Target, an XRE family transcriptional regulator: MSDDVGVRLRALRELRNISQRELARLSGVTHSSLSQIEQGRVSPSVSSLKKILDVIPISIGDFFTMDIERADQVFYQYAELPTRYSGDILYRLVGADRPARALSFLIETYPPGADTGREVAAHRGEETGLVLEGEIEVTVGGRTRHLGPMDTWYFDTNIPHRFRNTGRTACRLISCCTPAQPDMHRSEVHEETPPEAELNSD

Starting minibinder: MTADEFFERFIAIVQRRLERLKEEIEREGVSAERRRVEIKHFLRRYFRAFDRRLDRFPDLSDEERMQLIYRFFSDVKSDIQ

Predicted starting complex, target first:
């Protein structure tokens, strides 16, 4: 495991074009310590590893689960994109394995009647997108517009907004937003976790 | 409950639920790449829950915590590939 950590860290650092010296400087660990970690001679503490990974940046969980060979993937096939639902809306995330994404690029499918409800981001971001097929009703602030194929939007995400399909056919669209949302954004509240009772049963 | 007892119970649950996920994926016939991504997302979610629960063991040193993290990912390593 410790040699696996060192190999993964070296590969990730080189992918980012960061020298050992620079990574050590930015993370606050010694260059000697970082070199020994990468060689597999020393296992880092959680604190040291977190300091190092914060510079990339990448979480510990993502660091251990990422496919280093796919972290720099450029081309994505539609059938391979991970999917998640929020209500009836289907989201497909491009670049799910890319660490430190600057943006989220999504392909979204709204069946008839699908509705995001009112959304507003706590911090300023931007969202833009384009309808590929079907129609969608978009409300931003107090302005509402029905959009069809090749129509676009662009707005600050801290302005209240809502997307809904009031038509009779499915709408497919793409969206791109900054900053990047964690992992699989809107579906996280539906994630399955072990129940406390099961963990504590004797 | 000790941190080691917690780990053993938690990883057993993770492995059981991971096997269920793998069976569902097999029935759907999805691509190898989509299978890989789905399994990674599952493991990230369960690791997050695992890591939060480790905060409940205040006597757990940084080194002990790291060893439990290594064991978590070691026990599921074949499924990540």
């Amino acid at each position: 495991m410790s040699d696996d950590v060192g190999v993964r860290l070296r590969a990730l650092r080189e992918l980012r074009n960061i020298s050992q010296r620079e990574l050590a400087r930015l993370s606050g660990v010694t260059h000697s310590s970082l070199s020994q970690i990468e060689q597999g001679r020393v296992s880092p503490s959680v604190s040291s590893l977190k300091k190092i990974l914060d510079v990339i940046p990448i979480s510990i969980g993502d660091f251990f689960t990422m496919d280093i060979e796919r972290a720099d993937q450029v081309f994505y096939q539609y059938a391979e994109l991970p999917t998640r639902y929020s209500g009836d809306i289907l989201y497909r995330l491009v670049g799910a394995d890319r660490p430190a994404r600057a943006l989220s690029f999504l392909i979204e499918t709204y069946p008839p009647g699908a509705d995001t409800g009112r959304e507003v981001a706590a911090h300023r971001g931007e969202e833009t997108g384009l309808v590929l097929e079907g129609e969608i009703e978009v409300t931003v602030g107090g302005r509402t517009r029905h959009l069809g194929p090749m129509d676009t939007w662009y707005f600050d995400t801290n302005i209240p907004h809502r997307f809904r399909n009031t038509g009779r056919t499915a709408c497919r669209l793409i969206s791109c937003c900054t900053p990047a949302q964690p992992d699989m954004h809107r579906s996280e509240v539906h994630e399955e976790t072990p129940p406390e009772a099961e963990l504590n049963s004797d | 409950m000790t941190a080691d007892e917690f780990f053993e119970r938690f990883i057993a649950i993770v492995q059981r639920r991971l096997e269920r996920l793998k069976e569902e994926i097999e029935r759907e016939g999805v691509s190898a790449e989509r299978r890989r991504v789905e399994i990674k997302h599952f493991l990230r979610r369960y690791f997050r829950a695992f890591d939060r629960r480790l905060d409940r063991f205040p006597d757990l040193s940084d080194e002990e915590r790291m060893q439990l993290i290594y064991r978590f990912f070691s026990d599921v390593k074949s499924d990540i590939q």

Every complex described here was modelled, and every binding outcome is a prediction rather than a measurement.

## Mutant 1, helix 2

Arg48Asp + Ala49Glu made two neighbouring binder positions acidic. Arg48 had no stable contact with the target, and Ala49 only grazed target Thr193. The mutant was predicted to bind more tightly than the starting design and became the template for further mutations.

Glu49 packed against target Thr193 despite the like charge of Glu196 nearby, while Asp48 found no steady partner. Binder Tyr46 gained a hydrogen bond to the backbone of target Glu192, and binder His41 and Arg44 lost hydrogen bonds. The added packing may have helped, but neither mutation was tested alone.

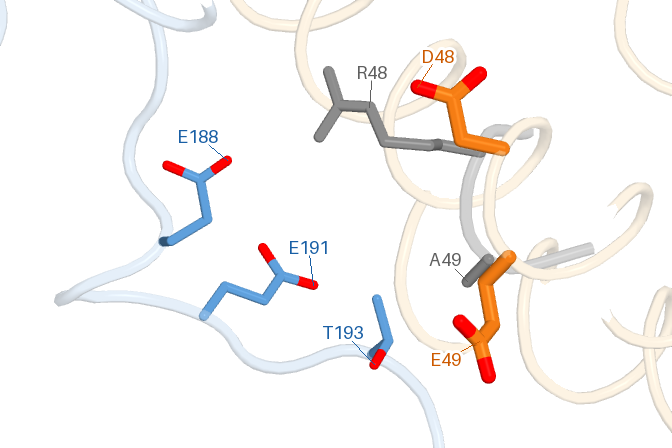
Arg48Asp + Ala49Glu, with old side chains in gray, new ones in orange, and target Glu188, Glu191 and Thr193 in blue. Here and below, any dashes link polar atoms that lie close in one sampled model; some don't hold up in repeat predictions, and the text doesn't count them.

## Mutant 2, helix 3

Asp62Tyr + Phe73Ile replaced an aspartate that hydrogen-bonded to target Ser47 and a ring that lay against target Phe64 and Thr65. The pair was predicted to be strongly deleterious and was dropped.

The binder could not be placed reliably on the target, so its new contacts were unknown. Crowding by the tyrosine, loss of aromatic packing, or both could have been responsible.

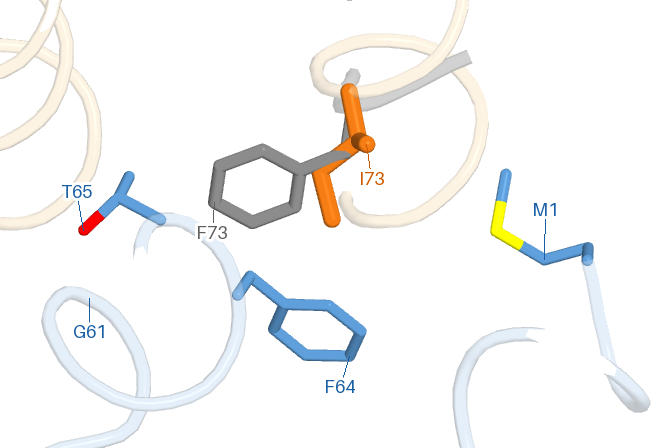
Phe73Ile with target Met1, Gly61, Phe64 and Thr65.

## Mutant 3, helices 2 and 3

In Arg53Leu + Met66Asn, the outgoing arginine had formed a salt bridge with target Glu196, hydrogen-bonded to the Pro194 backbone and touched Leu199. The methionine had nestled among target Ser45, Val46, Leu49 and Phe64. Binding was predicted to weaken, and the template was kept.

Leu53 rested on target Glu196. Asn66 hydrogen-bonded to the backbone of target Val46 but no longer reached Leu49 or Phe64. A short polar amide was probably a poor substitute for methionine in this hydrophobic patch.

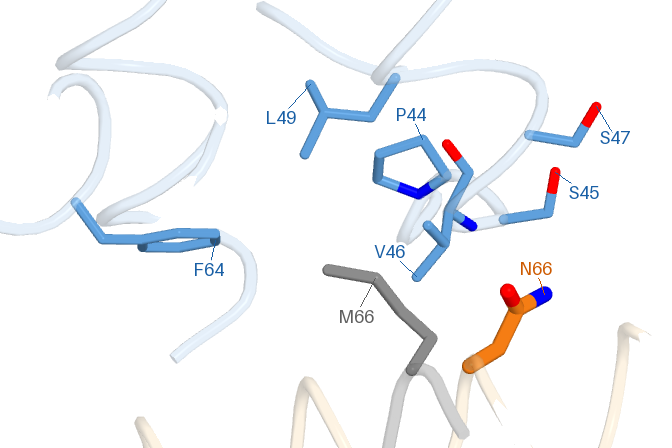
Met66Asn among target Ser45, Val46, Leu49 and Phe64.

## Mutant 4, helices 1 and 2

Arg17Asn + His41Asn removed an arginine that paired with target Glu198 and hydrogen-bonded to the Glu192 backbone, along with a histidine that touched target His185. The combination was predicted to be neutral and was not adopted.

Asn17 lay against target Glu191, and Asn41 against target Asp183. Either the old contacts mattered little or the new ones made up for them.

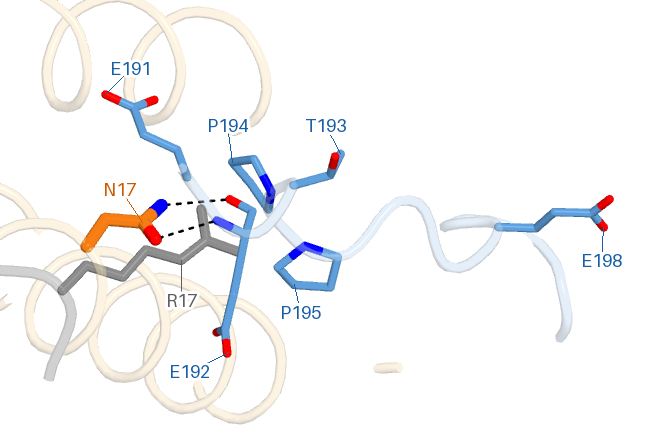
Arg17Asn beside target Glu191, Glu192 and Glu198.

## Mutant 5, helix 1

Arg9Glu + Arg17His replaced the same arginine facing target Glu198 and reversed the charge of binder Arg9, which had engaged target Asp202 and the Leu199 backbone. Predicted binding was essentially unchanged, so the template stood.

Glu9 made no lasting contact, while His17 hydrogen-bonded to target Glu198. Although this stretch of the target is acidic, neither arginine appeared essential, perhaps because salt bridges near solvent often contribute little.

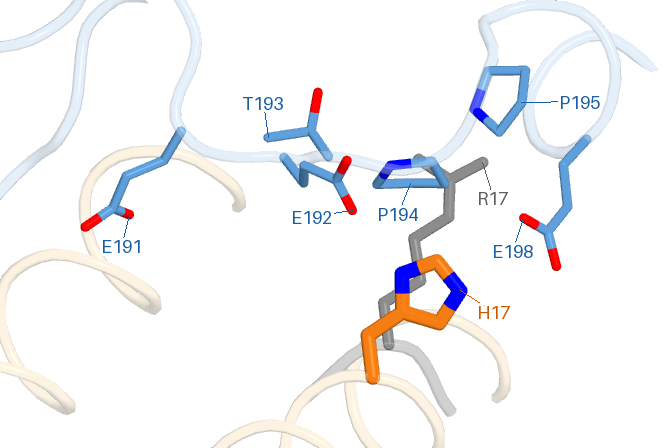
Arg17His near target Glu192, Pro194 and Glu198.

## Mutant 6, helices 2 and 3

Tyr46Met + Asp62Leu exchanged a tyrosine that covered target Thr193 and Pro194 and hydrogen-bonded to the Glu192 backbone, together with the aspartate bonded to target Ser47. This mutant was predicted to bind more weakly and was set aside.

Met46 only brushed target Glu192, Leu62 leaned on target Lys50, and binder Met66 lost contact with target Phe64. Neither replacement preserved the original hydrogen bonding, a plausible cost that could not be assigned to one position.

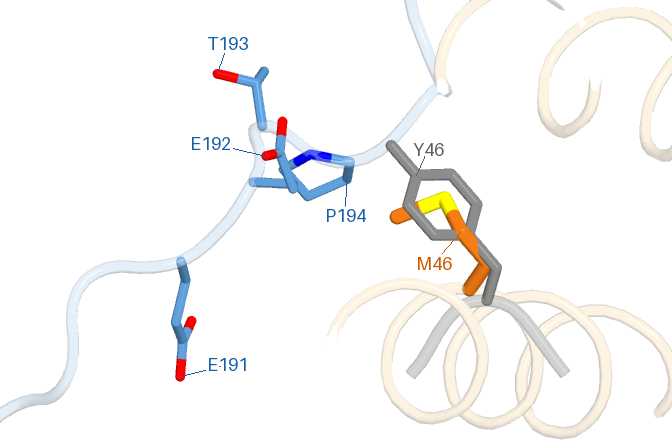
Tyr46Met alongside target Glu191, Glu192, Thr193 and Pro194.

## Mutant 7, helices 1 and 2

Ile13Leu + Arg53Leu reshaped a side chain lying on target Pro194, Glu198 and Leu199 and removed the arginine paired with target Glu196. The predicted effect was neutral, and neither mutation was retained.

Leu13 contacted target Pro195 and Glu198, and Leu53 touched target Glu196. Binder Phe10 shifted from target Pro194 to Pro195, while binder Phe6 reached target Leu199. This segment of the target seemed able to accept an alternative packing arrangement.

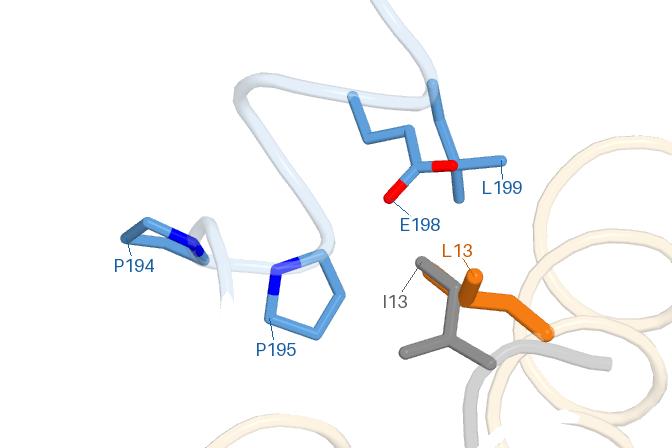
Ile13Leu with target Pro194, Pro195, Glu198 and Leu199.

## Mutant 8, helix 2

Lys40Arg + Arg53Leu again replaced the arginine at target Glu196, this time with a change to a lysine that touched target Thr65 and formed a salt bridge with Asp97. The mutant was predicted to bind about as tightly as the template, which stayed in place.

Arg40 kept the contact with target Thr65 but not the salt bridge, and Leu53 again lay on target Glu196. With Arg53Leu tolerated in two combinations, Met66Asn became the likelier cause of the loss in mutant 3.

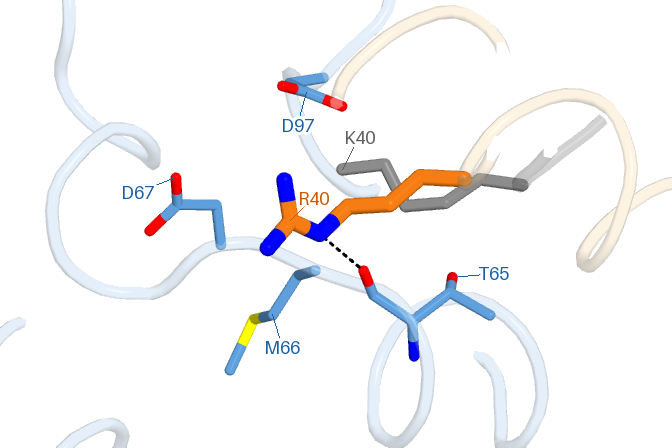
Lys40Arg near target Thr65, Met66, Asp67 and Asp97.

## Mutant 9, helix 2

Arg53Gly alone deleted the side chain that had reached target Pro194, Glu196 and Leu199. It was predicted to be neutral and was not carried forward.

Gly53 scarcely met target Glu196. As in the Arg53Leu mutants, binder Phe6 picked up target Leu199 and binder Phe10 moved to target Pro195. The arginine appeared dispensable, possibly because this repacking compensated for it.

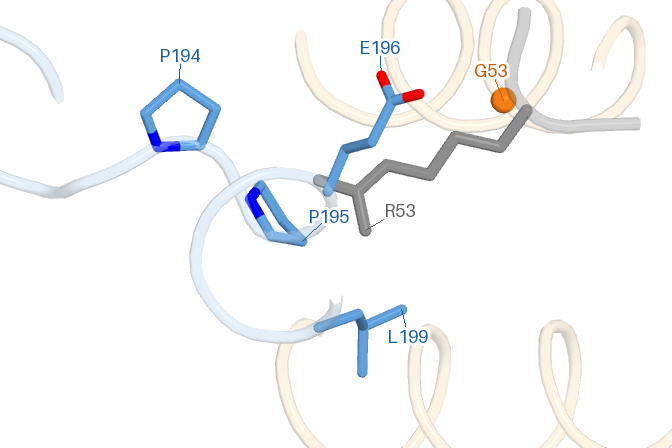
Arg53Gly with target Pro194, Pro195, Glu196 and Leu199.

## Mutant 10, helix 1

Arg17Tyr put an aromatic ring in place of the arginine that engaged target Glu198 and the Glu192 backbone. The mutation was predicted neither to strengthen nor to weaken binding, leaving the template unchanged.

Tyr17 merely skimmed the target from Glu192 to Pro195. Asparagine, histidine and tyrosine had now all been tolerated, suggesting that this position carried little of the interface.

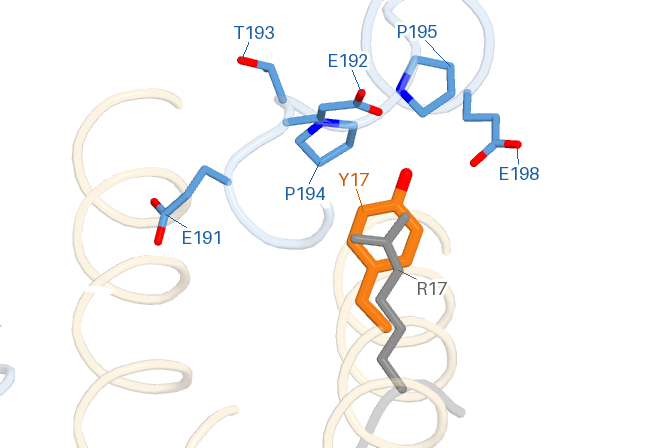
Arg17Tyr beside target Glu191 through Pro195 and Glu198.

## Mutant 11, helix 2

Arg36Asp + Glu38Gln altered two charged binder residues. Arg36 had paired with target Asp67 while lying against the like-charged Arg70, and Glu38 had paired with target Arg84. Together the mutations were predicted to be deleterious, and both were discarded.

Asp36 hardly reached target Arg70, and Gln38 had no consistent partner. Losing the salt bridges probably outweighed any relief of repulsion, though their separate shares were unresolved.

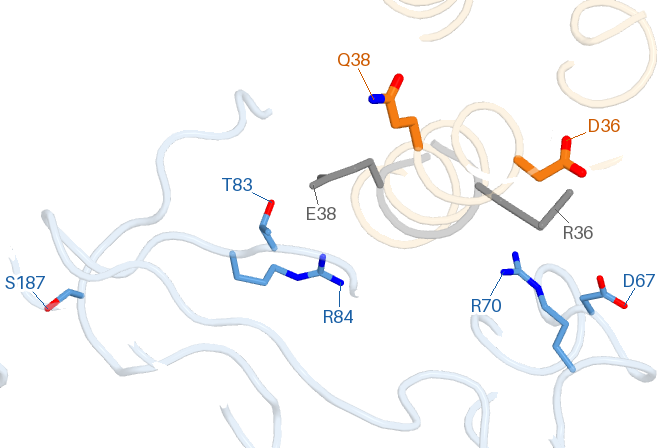
Arg36Asp + Glu38Gln with target Asp67, Arg70 and Arg84.

## Mutant 12, helix 3

Arg65His + Ile80Leu changed residues near opposite ends of the helix, which rested on target Val46 and Thr65, respectively. The pair was predicted to strengthen binding, and this mutant became the template.

Both new side chains kept the same partners. Elsewhere, binder Phe47 moved from target Ile60 to Phe64, binder Phe6 gained target Leu199, and binder Arg34 hydrogen-bonded to the backbone of target Thr83. A subtly better fit was possible, but the contacts did not clearly explain the gain or single out either mutation.

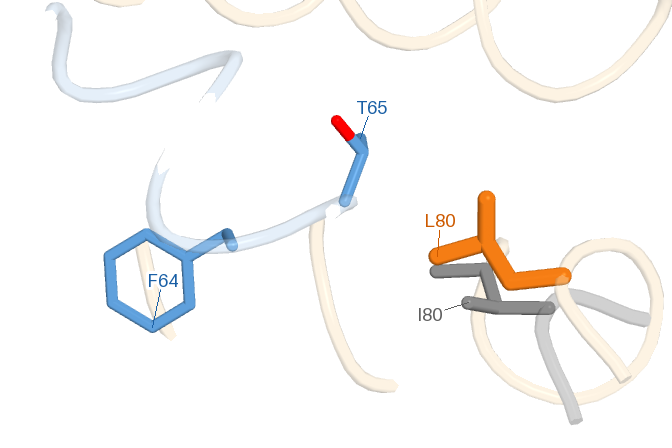
Ile80Leu next to target Phe64 and Thr65.

## Mutant 13, helix 2

In Arg44Met + Asp51Ser, the original arginine had lain across target Gly61, Asp62 and Thr65, pairing with that aspartate and hydrogen-bonding to the Pro182 backbone. Binder Asp51 had paired with target Lys50 and touched Ile60. The mutant was predicted to bind much more weakly and was rejected.

Met44 preserved the packing without the polar interactions, and Ser51 lost steady contact. Charge pairing therefore seemed important at one or both positions.

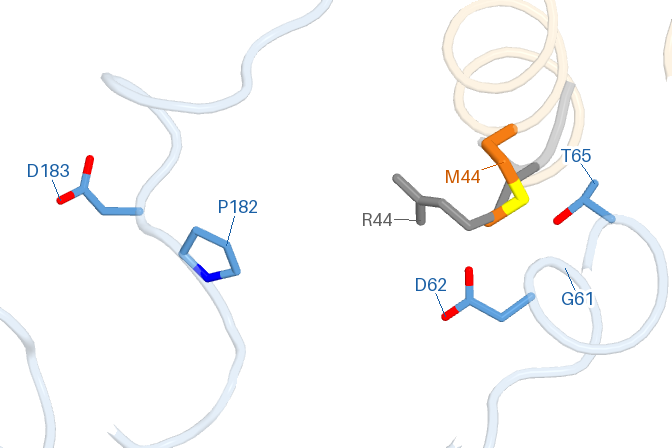
Arg44Met among target Gly61, Asp62, Thr65, Pro182 and Asp183.

## Mutant 14, helix 3

His65Met + Tyr70Asn replaced the histidine on target Val46 and a tyrosine that packed against target Met1 and Val5 and hydrogen-bonded to Ser43. Predicted binding weakened sharply, so the template was retained.

Met65 still contacted target Val46, whereas Asn70 made only glancing contact with target Val5, Ser43 and Phe64. Losing the tyrosine's ring and reach was the likelier cause, although it was not tested separately.

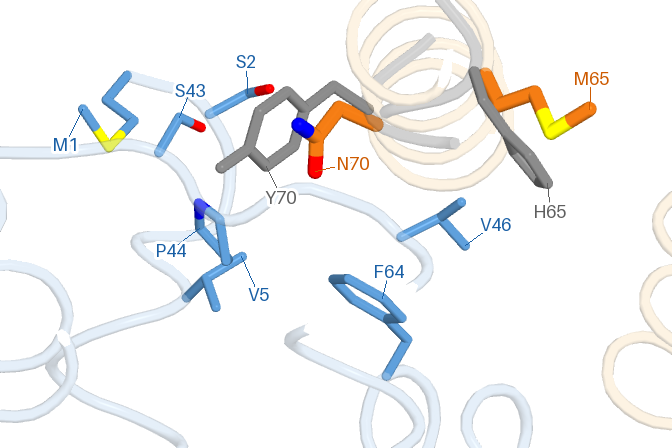
His65Met + Tyr70Asn with target Met1, Val5, Ser43, Val46 and Phe64.

## Mutant 15, helix 2

His41Leu substituted an aliphatic side chain for a histidine that, in this template, touched target Asp183. This single mutation was predicted to be strongly beneficial and entered the template.

Leu41 packed against target Pro82, Ala96 and Asp97. Binder Leu21, Ser31 and Val37 also gained contacts, although binder Lys40 lost its salt bridge to target Asp97. Leucine probably suited the nonpolar proline and alanine surfaces better than a polar residue did, consistent with the lack of gain from the mutant containing His41Asn.

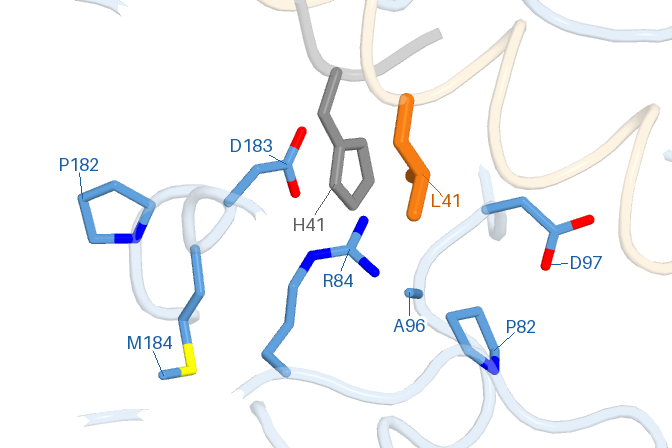
His41Leu among target Pro82, Ala96, Asp97 and Asp183.

## Mutant 16, helices 1 and 2

Glu28Phe + Asp48Gly removed two binder carboxylates. Glu28 had formed a salt bridge with target Arg186, and Asp48 by now hydrogen-bonded to target Ser59 and the Gly61 backbone. The changes were predicted to weaken binding and were not kept.

Phe28 lay on target Glu188, and Gly48 made only slight contact with target Gly61. The missing polar interactions, or glycine's tendency to destabilize helices, could have accounted for the loss.

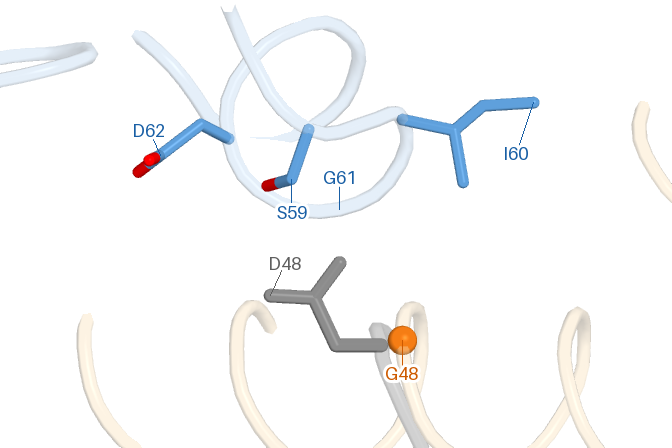
Asp48Gly beside target Ser59, Ile60, Gly61 and Asp62.

## What the predictions favored

The best design was mutant 15, which carried Arg48Asp + Ala49Glu + Arg65His + Ile80Leu + His41Leu. Its interface was modelled with confidence, and it was predicted to bind much more tightly than the starting design.

Its sequence: MTADEFFERFIAIVQRRLERLKEEIEREGVSAERRRVEIKLFLRRYFDEFDRRLDRFPDLSDEEHMQLIYRFFSDVKSDLQ

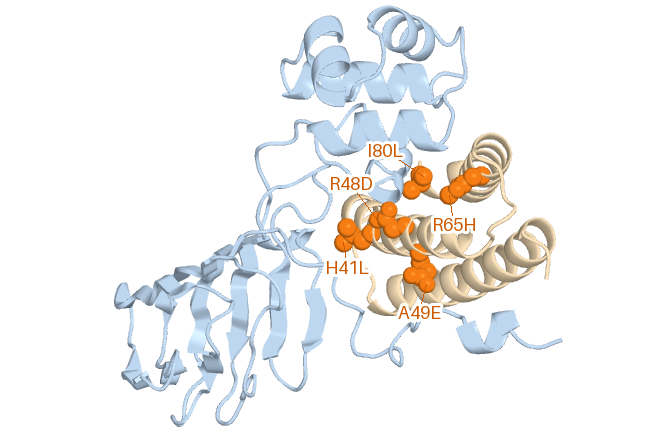
The whole final complex, with the target in pale blue, the binder in pale orange and side chains that differ from the start as orange spheres.

On binder helix 2, the predictions favored leucine at position 41 against target Pro82 and Ala96, the only gain traced to one mutation. Along the same helix they favored charged side chains with polar partners: binder Arg44 with target Asp62, binder Asp51 with target Lys50, binder Glu38 with target Arg84, and binder Asp48 with target Ser59. Mutants that removed these, or the accompanying binder Arg36 and Glu28, fared worse, though always as paired changes.

On helix 3, the predictions favored large hydrophobic or aromatic residues, with binder Met66, Tyr70 and Phe73 covering target Val5, Val46, Leu49 and Phe64, and binder Asp62 hydrogen-bonding to target Ser47. The double mutants argued against short polar residues at binder positions 66 and 70, bulky uncharged ones at 62, and loss of the rings at 46 and 73. Binder positions 9, 13, 17 and 53, facing the target's acidic C-terminal stretch, tolerated substitution but offered no predicted gain.